# Reading a nanobody interface on a type II secretion system protein

The target is a type II secretion system protein from Campylobacterota. Its binding site spans several strands and the neighbouring loops and helices, mixing aromatic and charged side chains.

Target sequence: MHRQAILTQLGYSVSENTIAQLERVIANTVGFEHIEKHLITLHDALKPLHSFVALSSNKDYFKIKNEAHGDELIDEVNAIIAKWAEKYKVTLEKVPNKHTYYVIAYK

Starting nanobody (VHH) sequence: QVQLVESGGGMVQPGGSLRLSCAASGFTFSGDEMSWVRRAPGKGPEWVSYISPEGDHKLYADSVKGRFTISRDNAKNTLYLQMNSLKPEDTALYYCARENEGSETPDYWGQGTQVTVSS

A model of the two together, with the target as the first chain:
Amino acid sequence: MHRQAILTQLGYSVSENTIAQLERVIANTVGFEHIEKHLITLHDALKPLHSFVALSSNKDYFKIKNEAHGDELIDEVNAIIAKWAEKYKVTLEKVPNKHTYYVIAYK
Amino acid sequence: QVQLVESGGGMVQPGGSLRLSCAASGFTFSGDEMSWVRRAPGKGPEWVSYISPEGDHKLYADSVKGRFTISRDNAKNTLYLQMNSLKPEDTALYYCARENEGSETPDYWGQGTQVTVSS
């Protein structure tokens, strides 16, 4: 039930595969219980800016994806993500050459 | 060459429905994230919807959620947008776009298909 709610709030179909993927991501994210609601709130705040939270397909982390169009908006979204991580004590790892961030752990 | 061709636009009364299609070629469509973006007269682009390569992750702008449905047929290299309960504020040129995870490489856009909703 809780896992289904997270998937639905992030825009995922609920299936054996997406539940299993989410379970691996949660298990791999140290301190996820401190991050969960803030991550969902961030997702909703970023959607108007063409950005969102997703599950990584090739690593067991959540991703924050900055898909904003135009350099000024890209910079704005990157600043939002950086301030969010600082405020909620979240360790991020930037994907090389992309405006995408893995959500690693609660500090 | 990457090519995206949108179709299915037209004029419709408020409350009506349209189904947009986007034919993709020149890349491995089944491996790419896709979006619909619209541009109303005199305005910049507005993101409408997103779909993952497998189709199991879909996102919508709040203004269209519950009315629009994104889908894809990877066997036919085609992206769709089912638009129901259309409103005058949905009037725009609609583009399909290949997403690039925020890299500095520009998104690829089609030429667009016009949707006009008026009484």

Every structure and every effect on binding described here comes from computation, not experiment. Residues are numbered sequentially along each chain, without an antibody numbering scheme. Swaps are always in the binder, and each design builds on the best so far, called the working design.

Initially, the binder's CDR2 loop lies near target Tyr12 and Phe52, while CDR3 faces target Lys65, Glu67 and Lys98.

## 1. Positions 57, 101, 102 and 107

What follows from swapping histidine 57 to leucine, glutamate 101 to histidine, glycine 102 to serine and aspartate 107 to leucine? His57 hydrogen-bonds to target Leu10 and Tyr12, and Glu101 forms salt bridges with target Lys63 and Lys98. Gly102's backbone bonds to target Glu67, and Asp107 grazes target His69.

The design is expected to reduce affinity greatly, and it cannot be placed reliably on the target. Lost hydrogen bonds and charge pairs are plausible causes, though no swap is isolated.

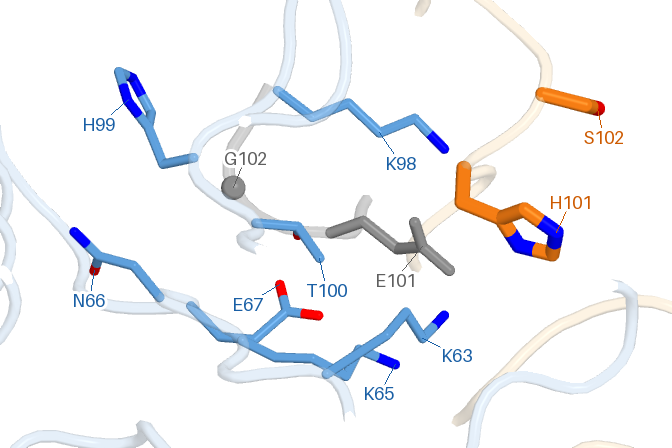
Glutamate 101 to histidine and glycine 102 to serine, overlaid on the earlier pose, with old side chains gray, new ones orange and target residues, including Lys63, Glu67 and Lys98, blue. The close-ups each come from a single predicted structure, whose polar contacts are dashed; the text goes by what most predictions agree on, which may be fewer bonds.

## 2. Positions 56 and 101

How about aspartate 56 to glycine with glutamate 101 to aspartate? Asp56 bonds backbone to backbone with target Ser13, and Glu101 pairs with target Lys63 and Lys98.

Binding is predicted to diminish sharply. No dependable pose emerges; perhaps glycine loosens the backbone, or the shorter acid reaches less well.

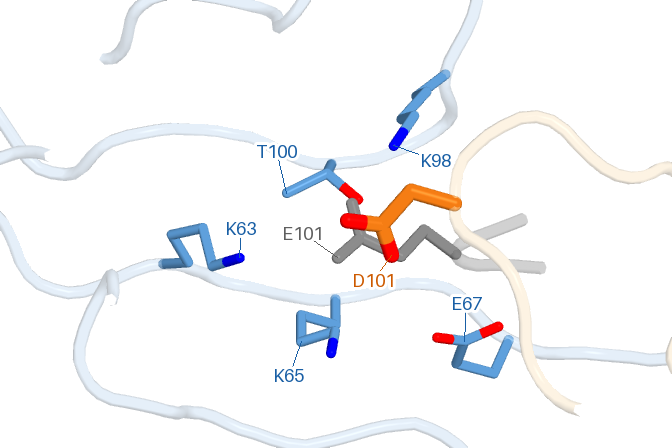
Glutamate 101 to aspartate, overlaid on the earlier pose near target Lys63, Lys65 and Lys98.

## 3. Positions 57 and 99

What do histidine 57 to glutamine and glutamate 99 to aspartate do? Besides its hydrogen bonds, His57 rests against target Gly11, Tyr12, Phe52 and Ala54. Glu99 hydrogen-bonds to target His50, near the like charge of target Glu67.

The pair is expected to enhance affinity, and this becomes the working design. In a shifted pose, Gln57 keeps histidine's hydrogen bonds and also reaches the backbone of target Val53. Asp99, still near target Glu67, forms salt bridges with target Lys65 and Lys98. Either the amide's fit to exposed backbone or the new charge pairing could be responsible.

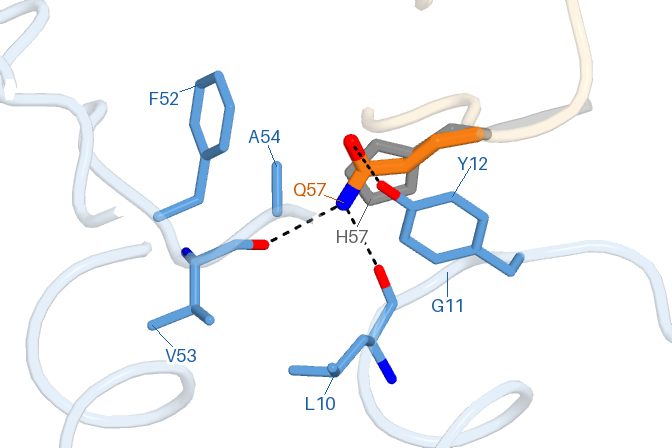
Histidine 57 to glutamine beside target Leu10, Tyr12, Val53 and Ala54.

## 4. Positions 50 and 57

What happens with tyrosine 50 to arginine and glutamine 57 to proline? Tyr50 lies against target Phe52, and Gln57 bonds to target Leu10, Tyr12 and Val53.

By the model, this design is far less likely to bind, and its placement is uncertain. Proline cannot supply glutamine's hydrogen bonds and arginine removes an aromatic pairing, so both may contribute.

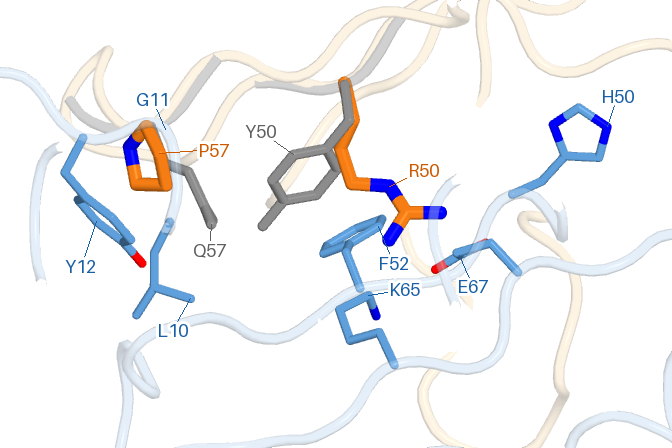
Glutamine 57 to proline and tyrosine 50 to arginine, overlaid on the earlier pose near target Tyr12 and Phe52.

## 5. Positions 56, 59, 100 and 101

What of aspartate 56 to leucine, leucine 59 to isoleucine, asparagine 100 to aspartate and glutamate 101 to aspartate? On the target, Asp56 touches Tyr12, Ser13 and Thr18, while Leu59 meets His43 and Phe52. Asn100's backbone bonds to target Lys98, and Glu101 engages target Ser56, Asn58, Lys63 and Tyr102.

Together they are predicted to be very harmful. Without a trustworthy pose, the contacts cannot explain why.

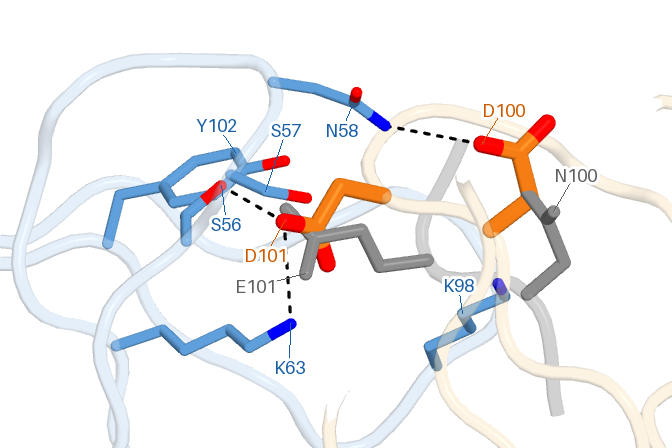
Glutamate 101 to aspartate and asparagine 100 to aspartate near target Lys63, Lys98 and Tyr102.

## 6. Positions 53, 57, 101 and 103

How do proline 53 to serine, glutamine 57 to tryptophan, glutamate 101 to histidine and serine 103 to glutamine fare? Pro53 brushes target Ser57, Gln57 bonds around target Tyr12, Glu101 pairs with target Lys63, and Ser103's backbone bonds to target Lys98.

Expected affinity falls steeply, and the model settles on no clear arrangement. Bulk at 57 and lost charge at 101 are reasonable suspects.

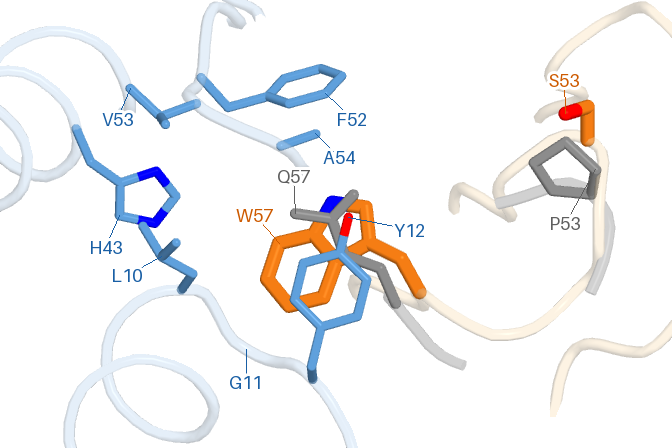
Glutamine 57 to tryptophan and proline 53 to serine, with target Tyr12, Phe52 and Ala54.

## 7. Position 107

Does swapping aspartate 107 to serine matter? Asp107 has no lasting contact with the target.

The swap is predicted to be harmless but no real help, so the working design stays. Serine also finds no steady partner, which probably explains the result.

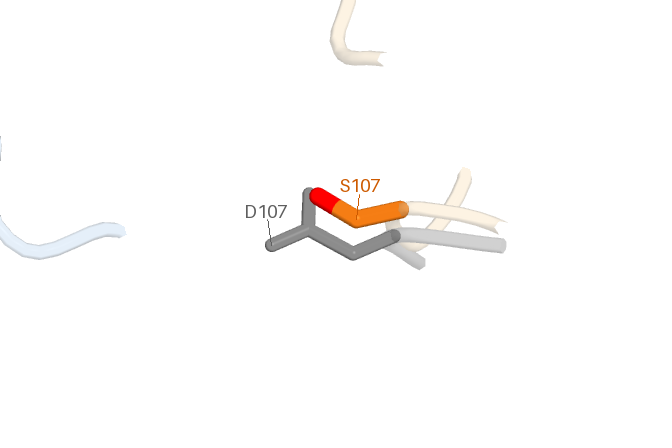
Aspartate 107 to serine, with no target residue close enough to draw.

## 8. Position 99

What comes of aspartate 99 to glycine? Asp99 pairs with target Lys65 and Lys98 while sitting near target Glu67.

This swap is predicted to boost binding and is carried forward. Gly99 makes no steady contact, but the pose shifts and binder Glu101 gains a salt bridge with target Lys98. Relief of repulsion from target Glu67 may help in this setting, though the contacts alone do not settle it.

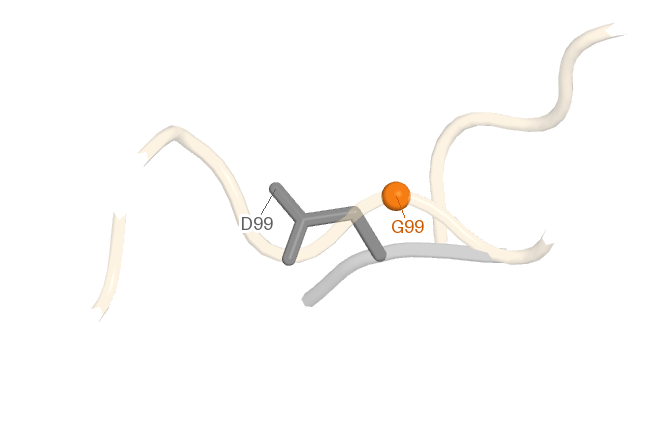
Aspartate 99 to glycine, with the old binder overlaid on the new pose and no target residue close enough to draw.

## 9. Position 50

How does tyrosine 50 to tryptophan turn out? Tyr50's ring leans on target Phe52.

It is expected to reduce affinity severely, leaving no reliable pose. The larger double ring probably does not fit the available space.

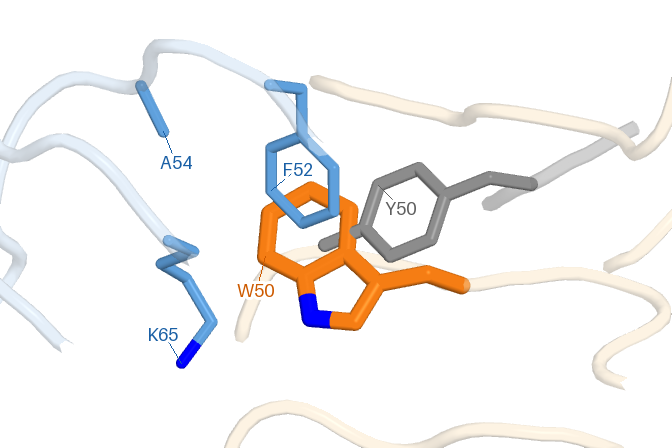
Tyrosine 50 to tryptophan near target Phe52, Ala54 and Lys65.

## 10. Position 101

What does glutamate 101 to aspartate do alone? Glu101 now lies against target Lys65 and Lys98, pairing with the latter, and its backbone bonds to target Thr100.

Predicted binding is essentially unchanged, and the working design keeps glutamate. Asp101 sits near target Glu67 but retains the salt bridge with target Lys98, which may suffice in this pose.

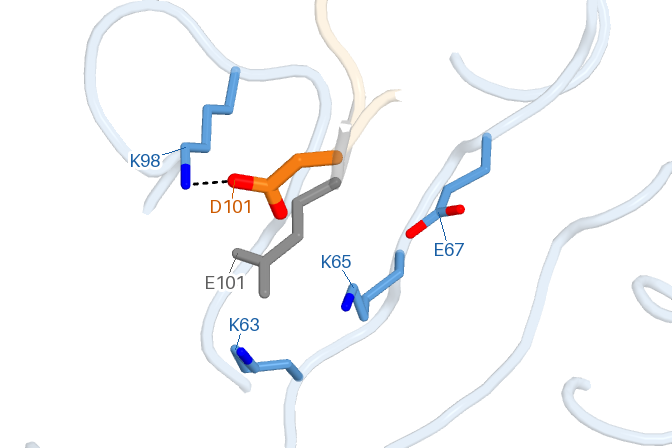
Glutamate 101 to aspartate among target Lys63, Lys65, Glu67 and Lys98.

## 11. Positions 50, 52, 99 and 107

What results from tyrosine 50 to phenylalanine, serine 52 to asparagine, glycine 99 to aspartate and aspartate 107 to tyrosine? Of the old residues, only Tyr50 has a steady partner, target Phe52.

The combination is more likely to bind, by the model, and becomes the working design. As the pose shifts, Phe50 meets target Phe52 and Lys65, Asn52 skims target Tyr12, and Asp99 regains its salt bridges. Tyr107 hydrogen-bonds to target Glu67 and rests against it and target His69. Broader aromatic contact may explain the gain, but no single swap can take the credit.

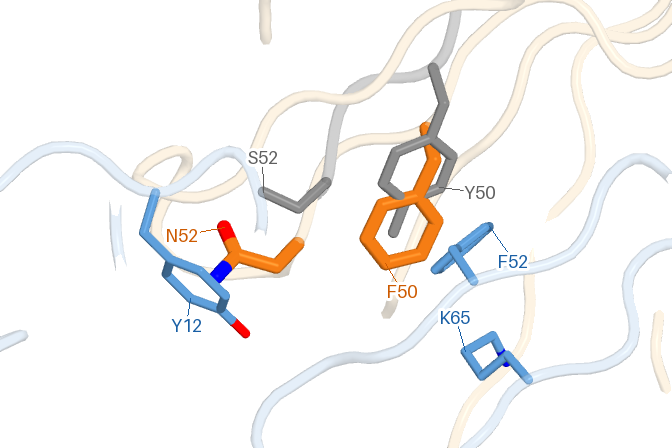
Tyrosine 50 to phenylalanine and serine 52 to asparagine beside target Tyr12, Phe52 and Lys65.

## 12. Position 52

What is the effect of asparagine 52 to methionine? Asn52 makes only glancing contact with target Tyr12.

The swap is predicted to diminish binding greatly. Met52 merely brushes target Tyr12, Ala54, Leu55, Ser57 and Lys63, while binder Glu101 and Gly102 lose hydrogen bonds to target Asn58 and Lys98, respectively. The longer side chain may disturb CDR3's seating without fitting snugly itself.

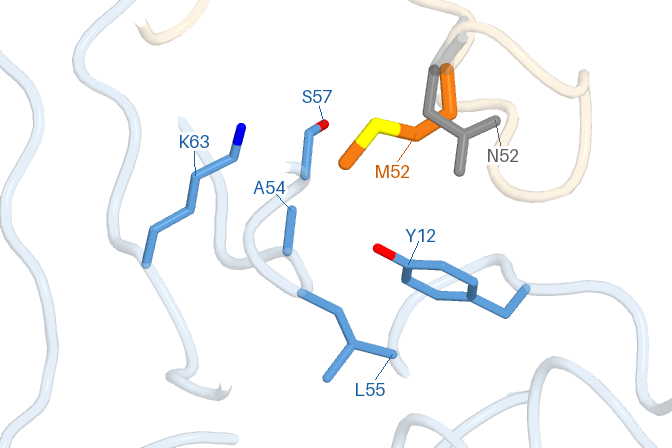
Asparagine 52 to methionine near target Tyr12, Ala54 and Ser57.

## 13. Positions 57 and 101

How do glutamine 57 to asparagine and glutamate 101 to aspartate perform? Gln57 bonds to target Leu10, Tyr12 and Val53. Glu101 bonds to target Ser56, Ser57, Asn58 and Tyr102 and pairs with target Lys63.

A large loss of affinity is expected, with no credible placement. Each swap keeps the functional group but removes a carbon, suggesting that reach matters.

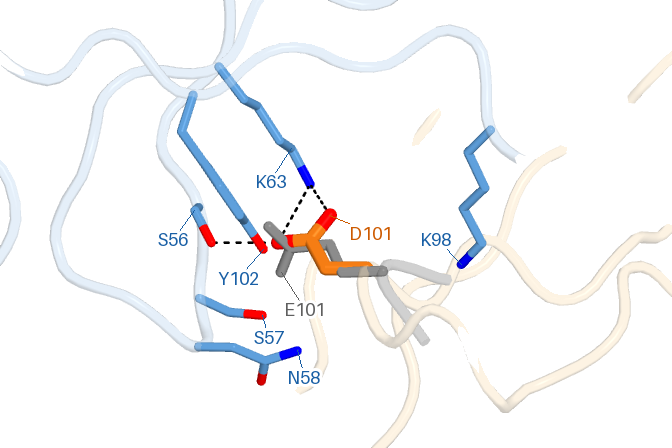
Glutamate 101 to aspartate near target Ser56, Lys63 and Tyr102.

## 14. Positions 56 and 57

What about aspartate 56 to glycine with glutamine 57 to asparagine? Asp56 touches target Ser13 and Thr18, while Gln57 reaches target Tyr12, Ala54 and the Leu10 and Val53 backbone.

The model predicts these swaps to be strongly harmful. Gly56 keeps the backbone bond to target Ser13 but loses Thr18, and Asn57 holds only target Tyr12. The shorter amide apparently falls short of the target backbone, although glycine may share the blame.

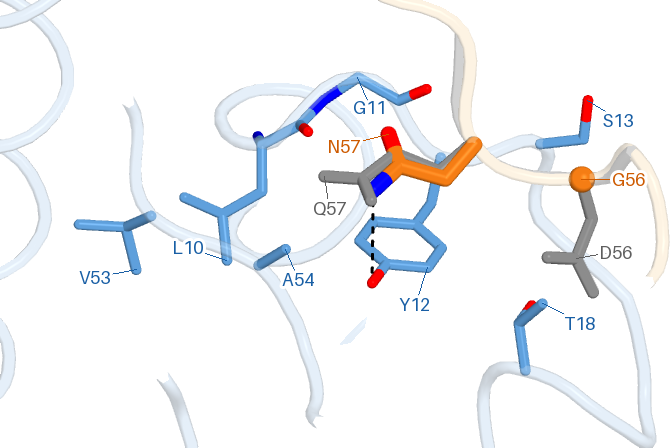
Glutamine 57 to asparagine and aspartate 56 to glycine near target Leu10, Tyr12, Ser13 and Val53.

## 15. Positions 50 and 107

Where do phenylalanine 50 to methionine and tyrosine 107 to glutamate lead? Phe50 contacts target Phe52 and Lys65, and Tyr107 contacts target Glu67 and His69.

This design is much less likely to bind, by the model. Met50 keeps only target Phe52, and Glu107 has no steady partner. Losing either ring could be costly, and target Glu67 may repel the new acid.

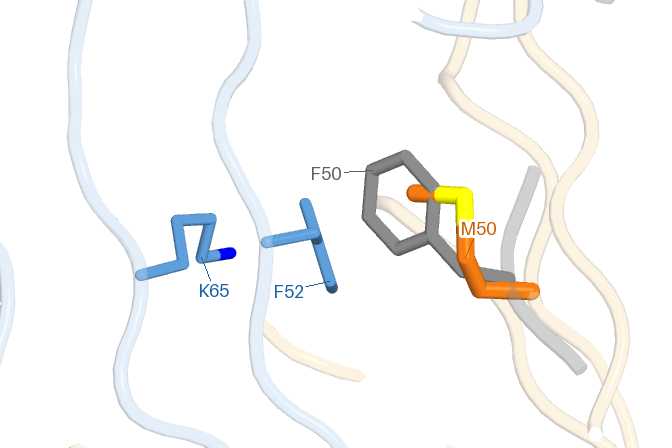
Phenylalanine 50 to methionine beside target Phe52 and Lys65.

## 16. Position 57

What does glutamine 57 to arginine bring? Gln57 sits against target Tyr12 and Ala54, hydrogen-bonded to the nearby target backbone.

Predicted binding drops drastically, and no convincing pose remains. Arginine is probably too long, and its side chain cannot accept hydrogen bonds as glutamine's can.

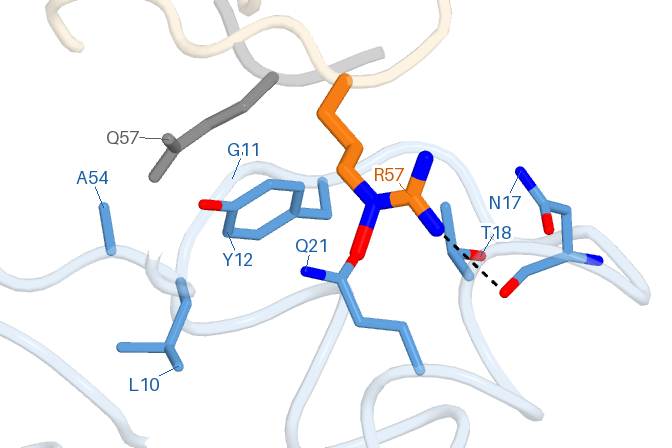
Glutamine 57 to arginine near target Leu10, Tyr12 and Ala54.

## 17. Positions 50, 100, 101 and 105

What follows phenylalanine 50 to tyrosine, asparagine 100 to aspartate, glutamate 101 to aspartate and threonine 105 to serine? Phe50 meets target Phe52 and Lys65, the Asn100 and Thr105 backbones bond to target Lys98, and Glu101 holds its network around target Lys63.

The set is expected to reduce affinity greatly. Tyr50 keeps only target Phe52. Asp100 retains its backbone bond, but Asp101 just grazes target Lys98 and Ser105 loses contact. Loss of the Glu101 network is a likely contributor, though it is not isolated.

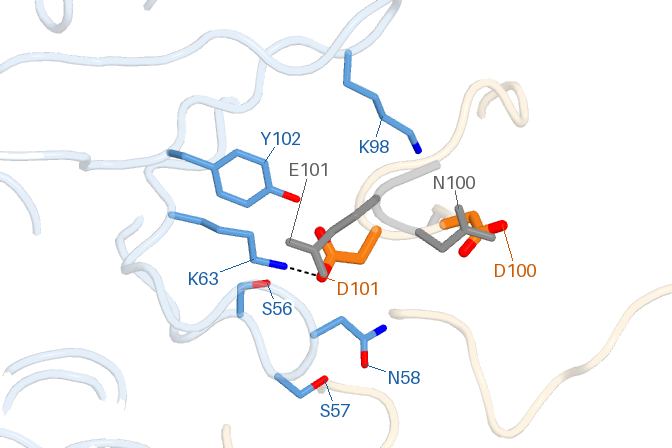
Glutamate 101 to aspartate and asparagine 100 to aspartate near target Ser56, Lys63 and Lys98.

## What this target wants from a binder

Design 11 is the best overall, with predicted binding far better than the start's. It differs from the start by carrying Phe50, Asn52, Gln57, Asp99 and Tyr107.

Final sequence: QVQLVESGGGMVQPGGSLRLSCAASGFTFSGDEMSWVRRAPGKGPEWVSFINPEGDQKLYADSVKGRFTISRDNAKNTLYLQMNSLKPEDTALYYCARDNEGSETPYYWGQGTQVTVSS

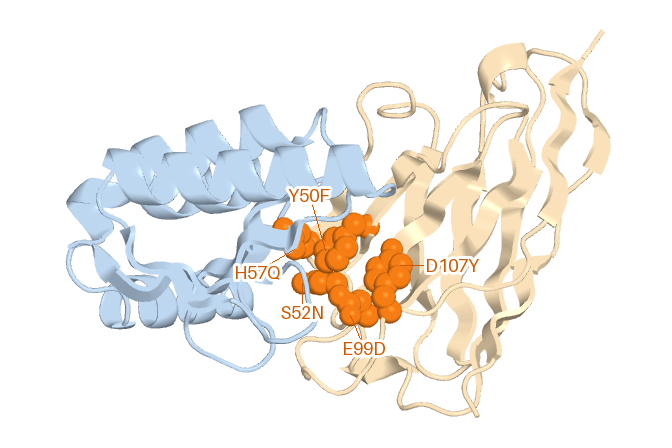
The whole final complex, with the target pale blue, the binder pale orange and side chains that differ from the start as orange spheres.

In CDR2, the predictions favor glutamine at 57, an amide long enough to reach the backbone of target Leu10 and Val53. Binder residues 56 and 58 bond backbone to backbone with target Ser13 and Gly11. A single aromatic ring at 50 joins binder Trp47 and Leu59 against target Phe52.

In CDR3, they favor glutamate at 101, reaching target Ser56, Lys63 and Tyr102; aspartate appears tolerated only in the Gly99 design. Binder Asp99 and CDR1's Glu33 complement the target's lysines, although an acid at 99 is not essential. Tyrosine at 107 adds contact with target Glu67 and His69, but its separate contribution is untested.

The predictions argue most directly against tryptophan at 50, methionine at 52 and arginine at 57. Combined swaps also caution against shortening Gln57 or Glu101, or removing the rings at 50 and 107.